# Side-chain substitutions in a minibinder against a Bradyrhizobium CopC protein

The target, a copper resistance CopC family protein from Bradyrhizobium: MSLRTLLTVAAFAVWPNWAFAHAALVGSSPGSRAVVTHMPDHIDLCFNEPVEVKFSTVQITDEKGTTIPISELKHGADPKCLSATVPPAAAGIYTVKYRVLSQDGHVVKYGFQFTVRERQPVP

The starting binder, a 63-residue miniprotein with two helices: PKFESPEEMRRELAEFMFRKFLEDAERRAAAGEEITDELLEQLRQKYQQRFEEALKAFEELNQ

The site lay across the target's strands and adjoining loops. It offered nonpolar surface at Phe55, Leu101 and Val107, positive charge at Lys54, Lys97, Arg99 and Lys109, and a polar stretch from Gln103 to His106.

Every structure and outcome here reflects a model's prediction of the interface, and none was measured in a laboratory. Each mutant was compared with the template, the best design up to that point. Residues belong to the binder unless assigned to the target.

## Met9Arg and Met17Phe

With arginine in place of Met9 and phenylalanine in place of Met17, both in the first helix, predicted binding was unchanged. Arg9 gave up a marginal contact with target Phe55, while Phe17 lay against target Gly105 as methionine had. Arg50 lost its contact with that glycine. The template was retained.

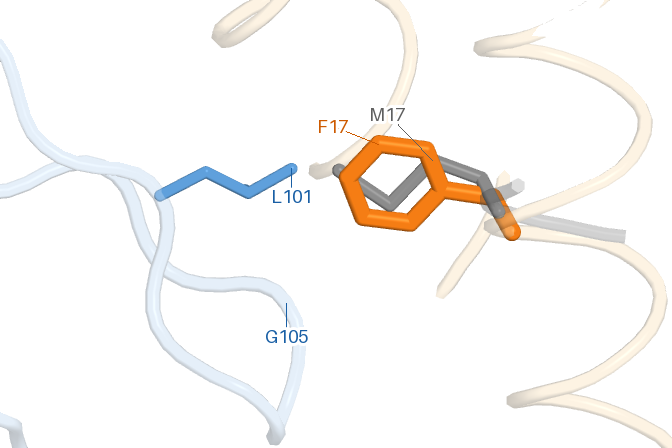
Met17Phe beside target Leu101 and Gly105, with the old side chain gray, the new one orange and target residues blue. The close-ups each come from a single predicted structure, whose polar contacts are dashed; the text goes by what most predictions agree on, which may be fewer bonds.

## Lys2Ile, Glu12Asp and Leu61Lys

Isoleucine in place of Lys2, aspartate in place of Glu12 and lysine in place of Leu61 left predicted binding about the same. Gone were Lys2's hydrogen bonds to the target backbone at Val53 and Ser56, Glu12's salt bridge to target Lys54, and Leu61's contact with target Arg99. The binder adopted a different pose, however, so these contacts were not shown to be dispensable in the original one. The template stayed.

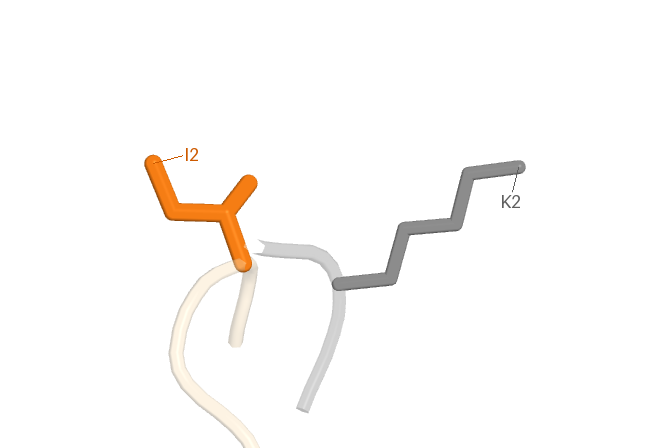
Lys2Ile, with the old binder superimposed on the new pose and no target residue near enough to draw.

## Phe58Met

Methionine in place of Phe58, in the second helix, made no appreciable difference to predicted binding. The ring had rested against target Arg99, whereas the flexible methionine reached target Phe55. One contact apparently compensated for the other, and the substitution was not kept.

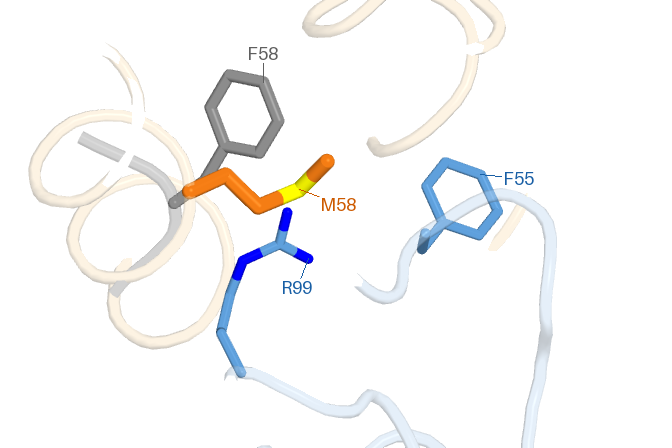
Phe58Met with target Phe55 and Arg99.

## Pro1Gln, Met9Tyr and Glu59Tyr

Predicted binding was improved by glutamine in place of Pro1 together with tyrosines in place of Met9 and Glu59. Tyr9 settled against target Phe55, which methionine had only grazed. Gln1 brushed target Glu72, Tyr59 made no lasting contact, and Leu61 left target Arg99. The pairing of aromatic rings was a plausible source of the gain, though no substitution was tested alone. This mutant became the template.

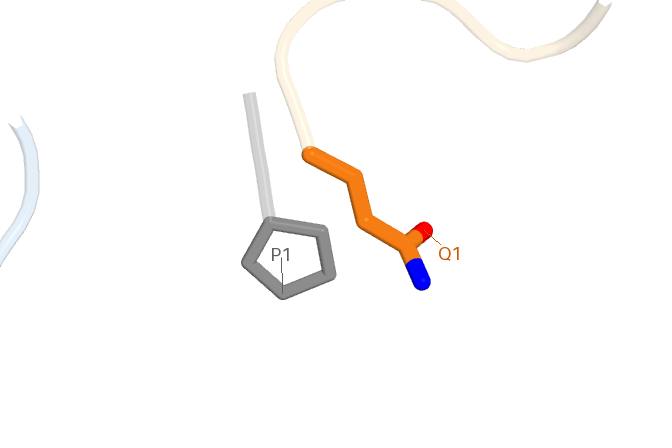
Pro1Gln, with no target residue near enough to draw.

## Met17Gln, Ala57Glu and Asn62Asp

A mutant with glutamine in place of Met17, glutamate in place of Ala57 and aspartate in place of Asn62 was expected to be a much weaker binder. It could not be placed reliably on the target. Met17 had touched target Gly105, and Ala57 target Arg99 and Lys109. Making those nonpolar positions polar may have been costly, but the three effects could not be separated. The mutant was discarded.

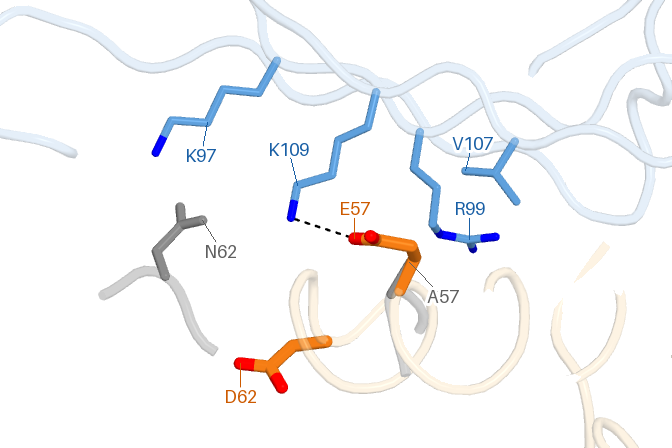
Ala57Glu and Asn62Asp with target Lys97, Arg99, Val107 and Lys109.

## Gln42Met

Predicted binding was unchanged by methionine in place of Gln42. Neither side chain at this second-helix position engaged the target consistently, and glutamine was retained.

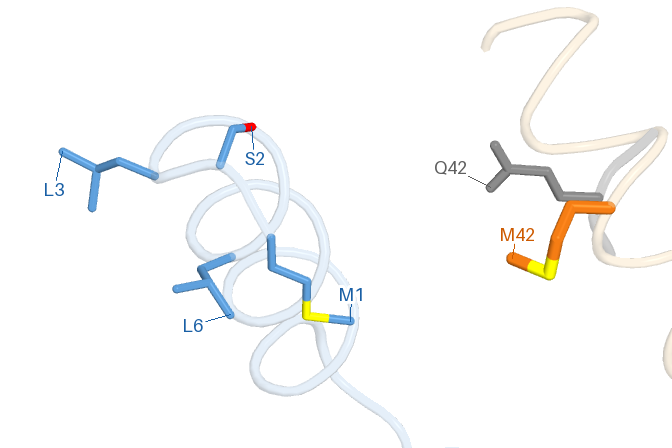
Gln42Met with target Met1, Ser2, Leu3 and Leu6.

## Lys20Leu and Lys56Ser

Leucine in place of Lys20 and serine in place of Lys56 gave what was expected to be a stronger binder. Lys20 had hydrogen-bonded to the backbone of target Gln103; leucine instead nestled against target Asp104. Phe16 gained contact with target Gln103, and Leu61 returned to target Arg99. Position 56 stayed out of contact. Closer packing along the loop may have outweighed the lost hydrogen bond, although serine could also have contributed. Both substitutions entered the template.

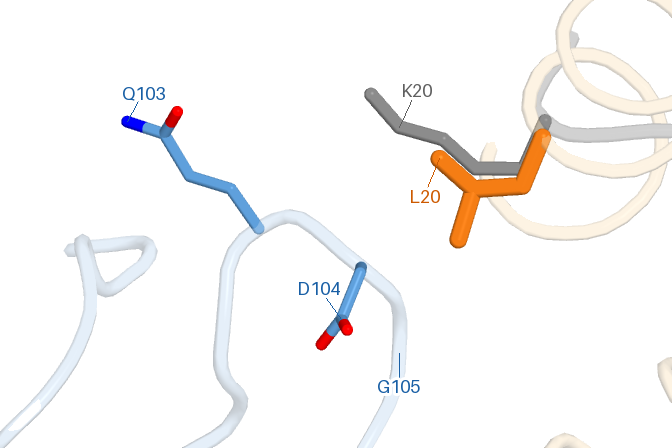
Lys20Leu with target Gln103, Asp104 and Gly105.

## Phe3Asp

Aspartate in place of Phe3, in the N-terminal loop, sharply reduced predicted binding. The ring had covered target Lys54 and Phe55, and without it no dependable binding arrangement emerged. A short carboxylate presumably could not replace that nonpolar surface, even beside a lysine. Phe3 was kept.

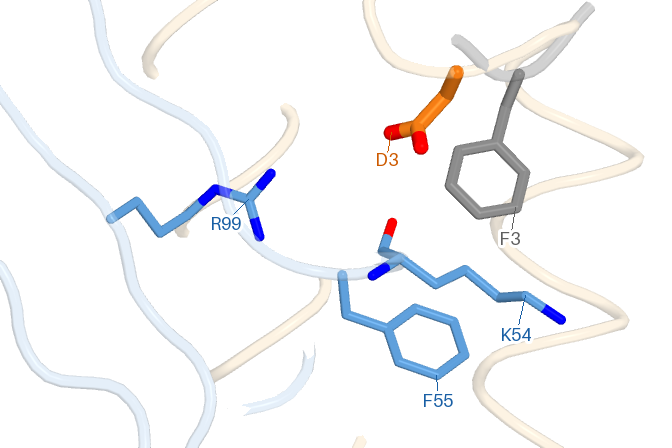
Phe3Asp with target Lys54, Phe55 and Arg99.

## Arg50Asn

With asparagine in place of Arg50, predicted binding was greatly improved. From the second helix, arginine had hydrogen-bonded to target His106 and the backbone of target Asp104, and touched target Gly105 and His106. Asparagine contacted only the glycine, hydrogen-bonding to its backbone. Farther along, Leu61 gained target Tyr98 and Asn62 formed a hydrogen bond to target Thr57. The shorter side chain probably let the helix seat better on the strands. This mutant became the template.

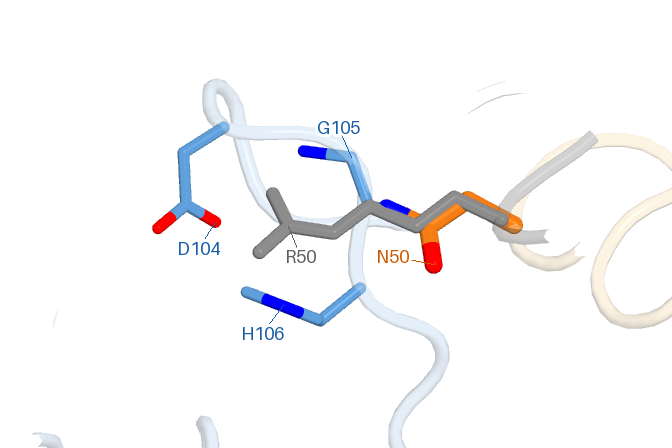
Arg50Asn with target Asp104, Gly105 and His106.

## Ala25Val, Arg28Ile and Glu60Phe

Valine in place of Ala25, isoleucine in place of Arg28 and phenylalanine in place of Glu60 greatly reduced predicted binding. Positions 25 and 28 made no stable target contact before or after. Glu60 had formed salt bridges with target Arg99 and Lys109, whereas phenylalanine merely skimmed target Gln59 and Arg99. Met17 also lost target Gly105, and Leu61 lost target Lys97 and Tyr98. The missing charge was a likely cause, though not isolated here. The template stood.

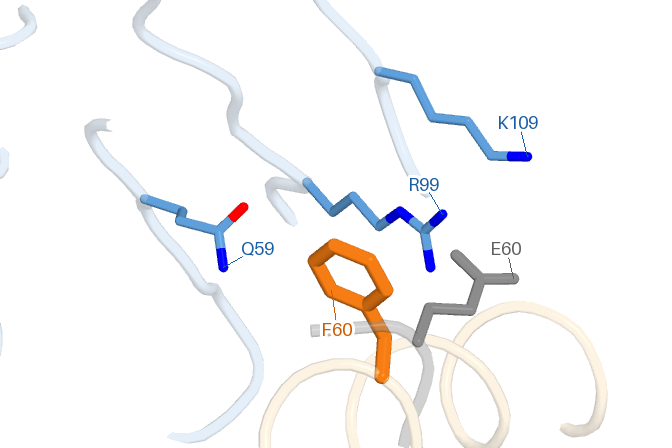
Glu60Phe with target Gln59, Arg99 and Lys109.

## Ala57Asp and Glu60Ala

The mutant with aspartate in place of Ala57 and alanine in place of Glu60 was expected to be a far weaker binder. Asp57 took over the salt bridges to target Arg99 and Lys109, while Ala60 fell out of contact. Leu20 and Asn50 gained contacts, but Leu61 lost target Thr57 and Lys97, and Tyr9 lost a hydrogen bond to the backbone of target Phe55. The same charge, moved one helical turn, apparently did not support the same fit. Neither substitution was kept.

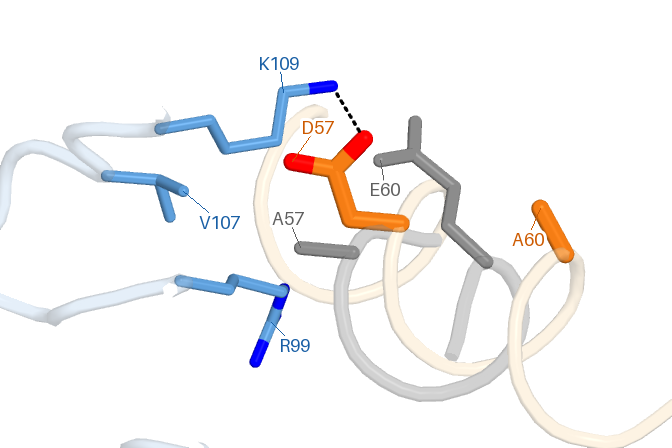
Ala57Asp and Glu60Ala with target Arg99, Val107 and Lys109.

## Phe51Leu

Predicted binding fell steeply with leucine in place of Phe51. Neither residue made a persistent target contact, yet Leu61 lost target Lys97 and Asn62 lost its bond to target Thr57. Direct contacts did not explain the result; the ring may have supported the binder's own fold. Phe51 was retained.

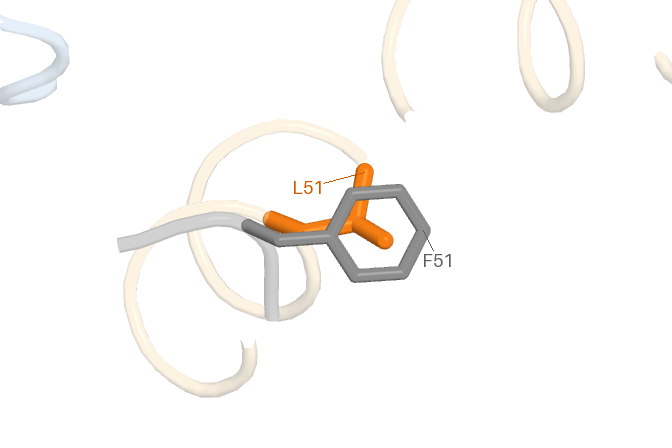
Phe51Leu, with no target residue near enough to draw.

## Glu60Phe

Phenylalanine in place of Glu60, on its own, greatly reduced predicted binding. The salt bridges to target Arg99 and Lys109 vanished, and the ring found no regular partner. Glu53 gained target Val107, but Leu61 lost target Lys97 and Tyr98, and Asn62 lost target Thr57. This substitution was thus sufficient for a large loss, probably because glutamate secured the end of the helix. The template was kept.

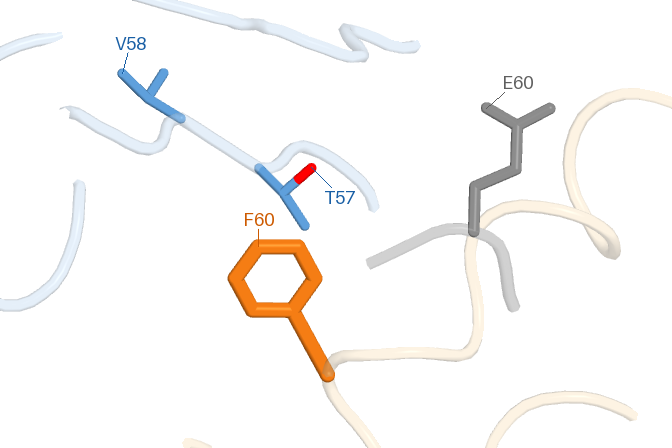
Glu60Phe with target Thr57 and Val58, the old binder superimposed on the new pose.

## Arg10Lys, Asp37Lys and Glu60Phe

Lysines in place of Arg10 and Asp37, with phenylalanine in place of Glu60, gave a mutant expected to be a much weaker binder. Neither lysine engaged the target, nor had the residues they replaced. The salt bridges and the neighboring contacts of Leu61 and Asn62 were lost as with Phe60 alone, and the mutant was dropped.

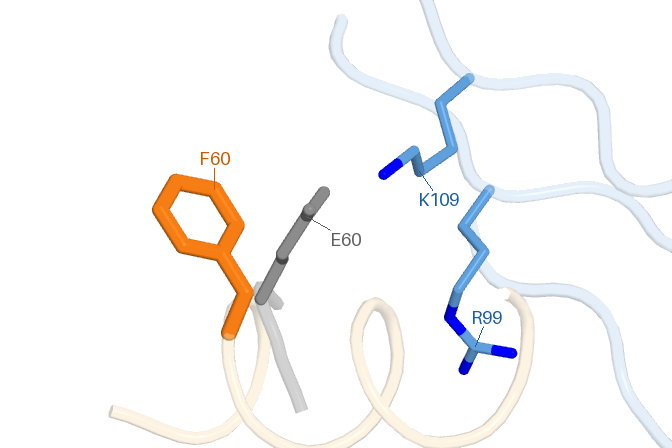
Glu60Phe with target Arg99 and Lys109.

## Ala57Asp

Predicted binding was greatly reduced by aspartate in place of Ala57, with Glu60 left intact. Alanine had rested against target Arg99; aspartate kept that contact and added a salt bridge to target Lys109. Meanwhile Tyr9 lost its backbone hydrogen bond to target Phe55, and Leu61 lost target Lys97 and Tyr98. All mutants with an acid at position 57 had fared poorly, suggesting that a larger, charged group hindered close approach. Alanine stayed.

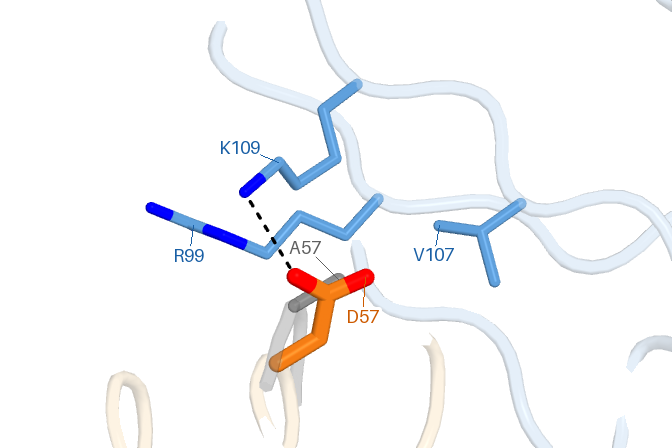
Ala57Asp with target Arg99, Val107 and Lys109.

## Arg10Lys and Glu60Phe

Lysine in place of Arg10 and phenylalanine in place of Glu60 lowered predicted binding substantially. Position 10 remained out of contact. Phe60 only grazed target Arg99, with no means of pairing with its charge, and Asn62 lost its bond to target Thr57. The template was retained.

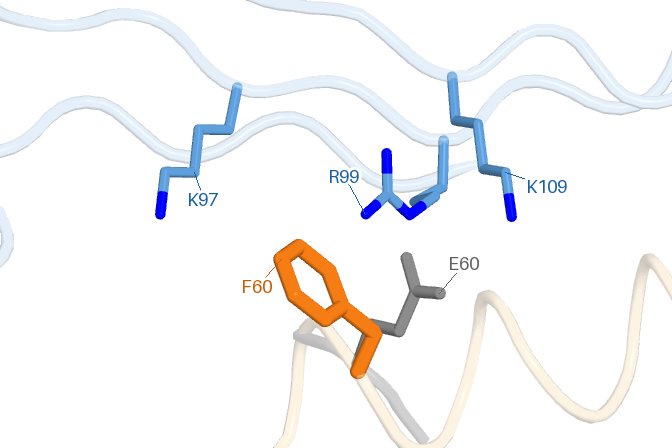
Glu60Phe with target Lys97, Arg99 and Lys109.

## Asp24Glu and Glu60Phe

With glutamate in place of Asp24 and phenylalanine in place of Glu60, the mutant was expected to be a far weaker binder. Neither acid at position 24 engaged the target, and the salt bridges from position 60 gave way to a glancing contact with target Arg99. Glu53 gained target Val107, but Tyr9's hydrogen bond and Leu61's contacts with target Lys97 and Tyr98 disappeared. The mutant was not adopted.

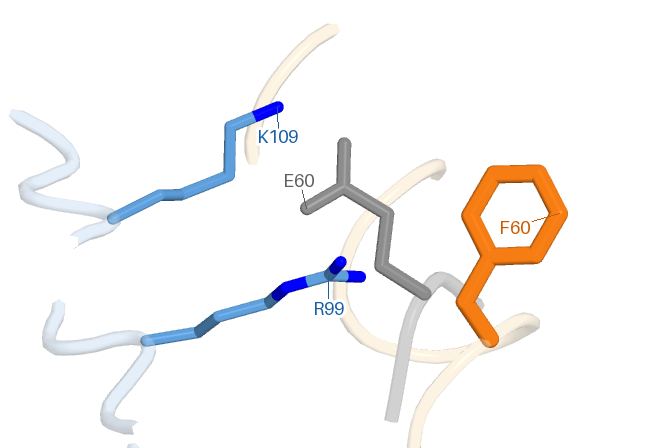
Glu60Phe with target Arg99 and Lys109.

## The final design

The best design was the template established by asparagine in place of Arg50, which also carried Gln1, Tyr9, Leu20, Ser56 and Tyr59. Its interface was modelled with confidence, and its predicted binding was greatly improved over the start.

Its sequence: QKFESPEEYRRELAEFMFRLFLEDAERRAAAGEEITDELLEQLRQKYQQNFEEALSAFYELNQ

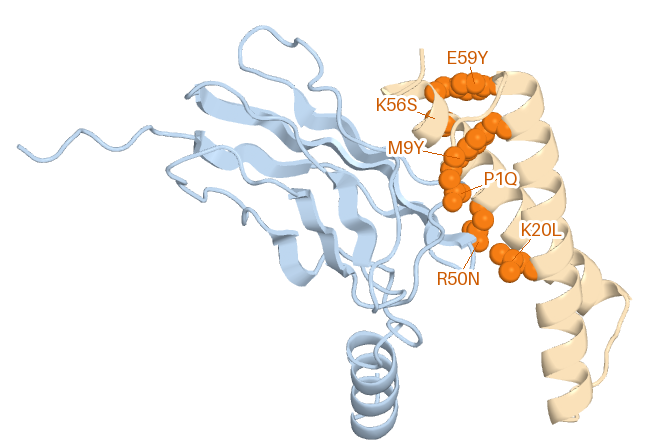
The final complex, with the target pale blue, the binder pale orange and side chains differing from the start as orange spheres.

## What the target asked of a binder

The predictions favored aromatic and aliphatic side chains around target Phe55, supplied by Phe3, Tyr9, Leu13 and Phe16, with Glu12 pairing with target Lys54. Phe3 had the clearest support. Along the target's Gln103 to Gly105 stretch, they favored nonpolar packing from Met17 and Leu20, and a short hydrogen-bonding asparagine over arginine at position 50.

At target Arg99 and Lys109, the preferred arrangement was a small alanine at position 57 and a glutamate at position 60. Beyond these, Leu61 lay across the target's strands and Asn62 hydrogen-bonded to target Thr57.

The predictions argued against an acid at position 3 or 57, removal of the charge at position 60, and leucine in place of Phe51, even though that ring made no direct contact. Individual salt bridges and hydrogen bonds appeared to help only when they were compatible with the fit of the whole binder.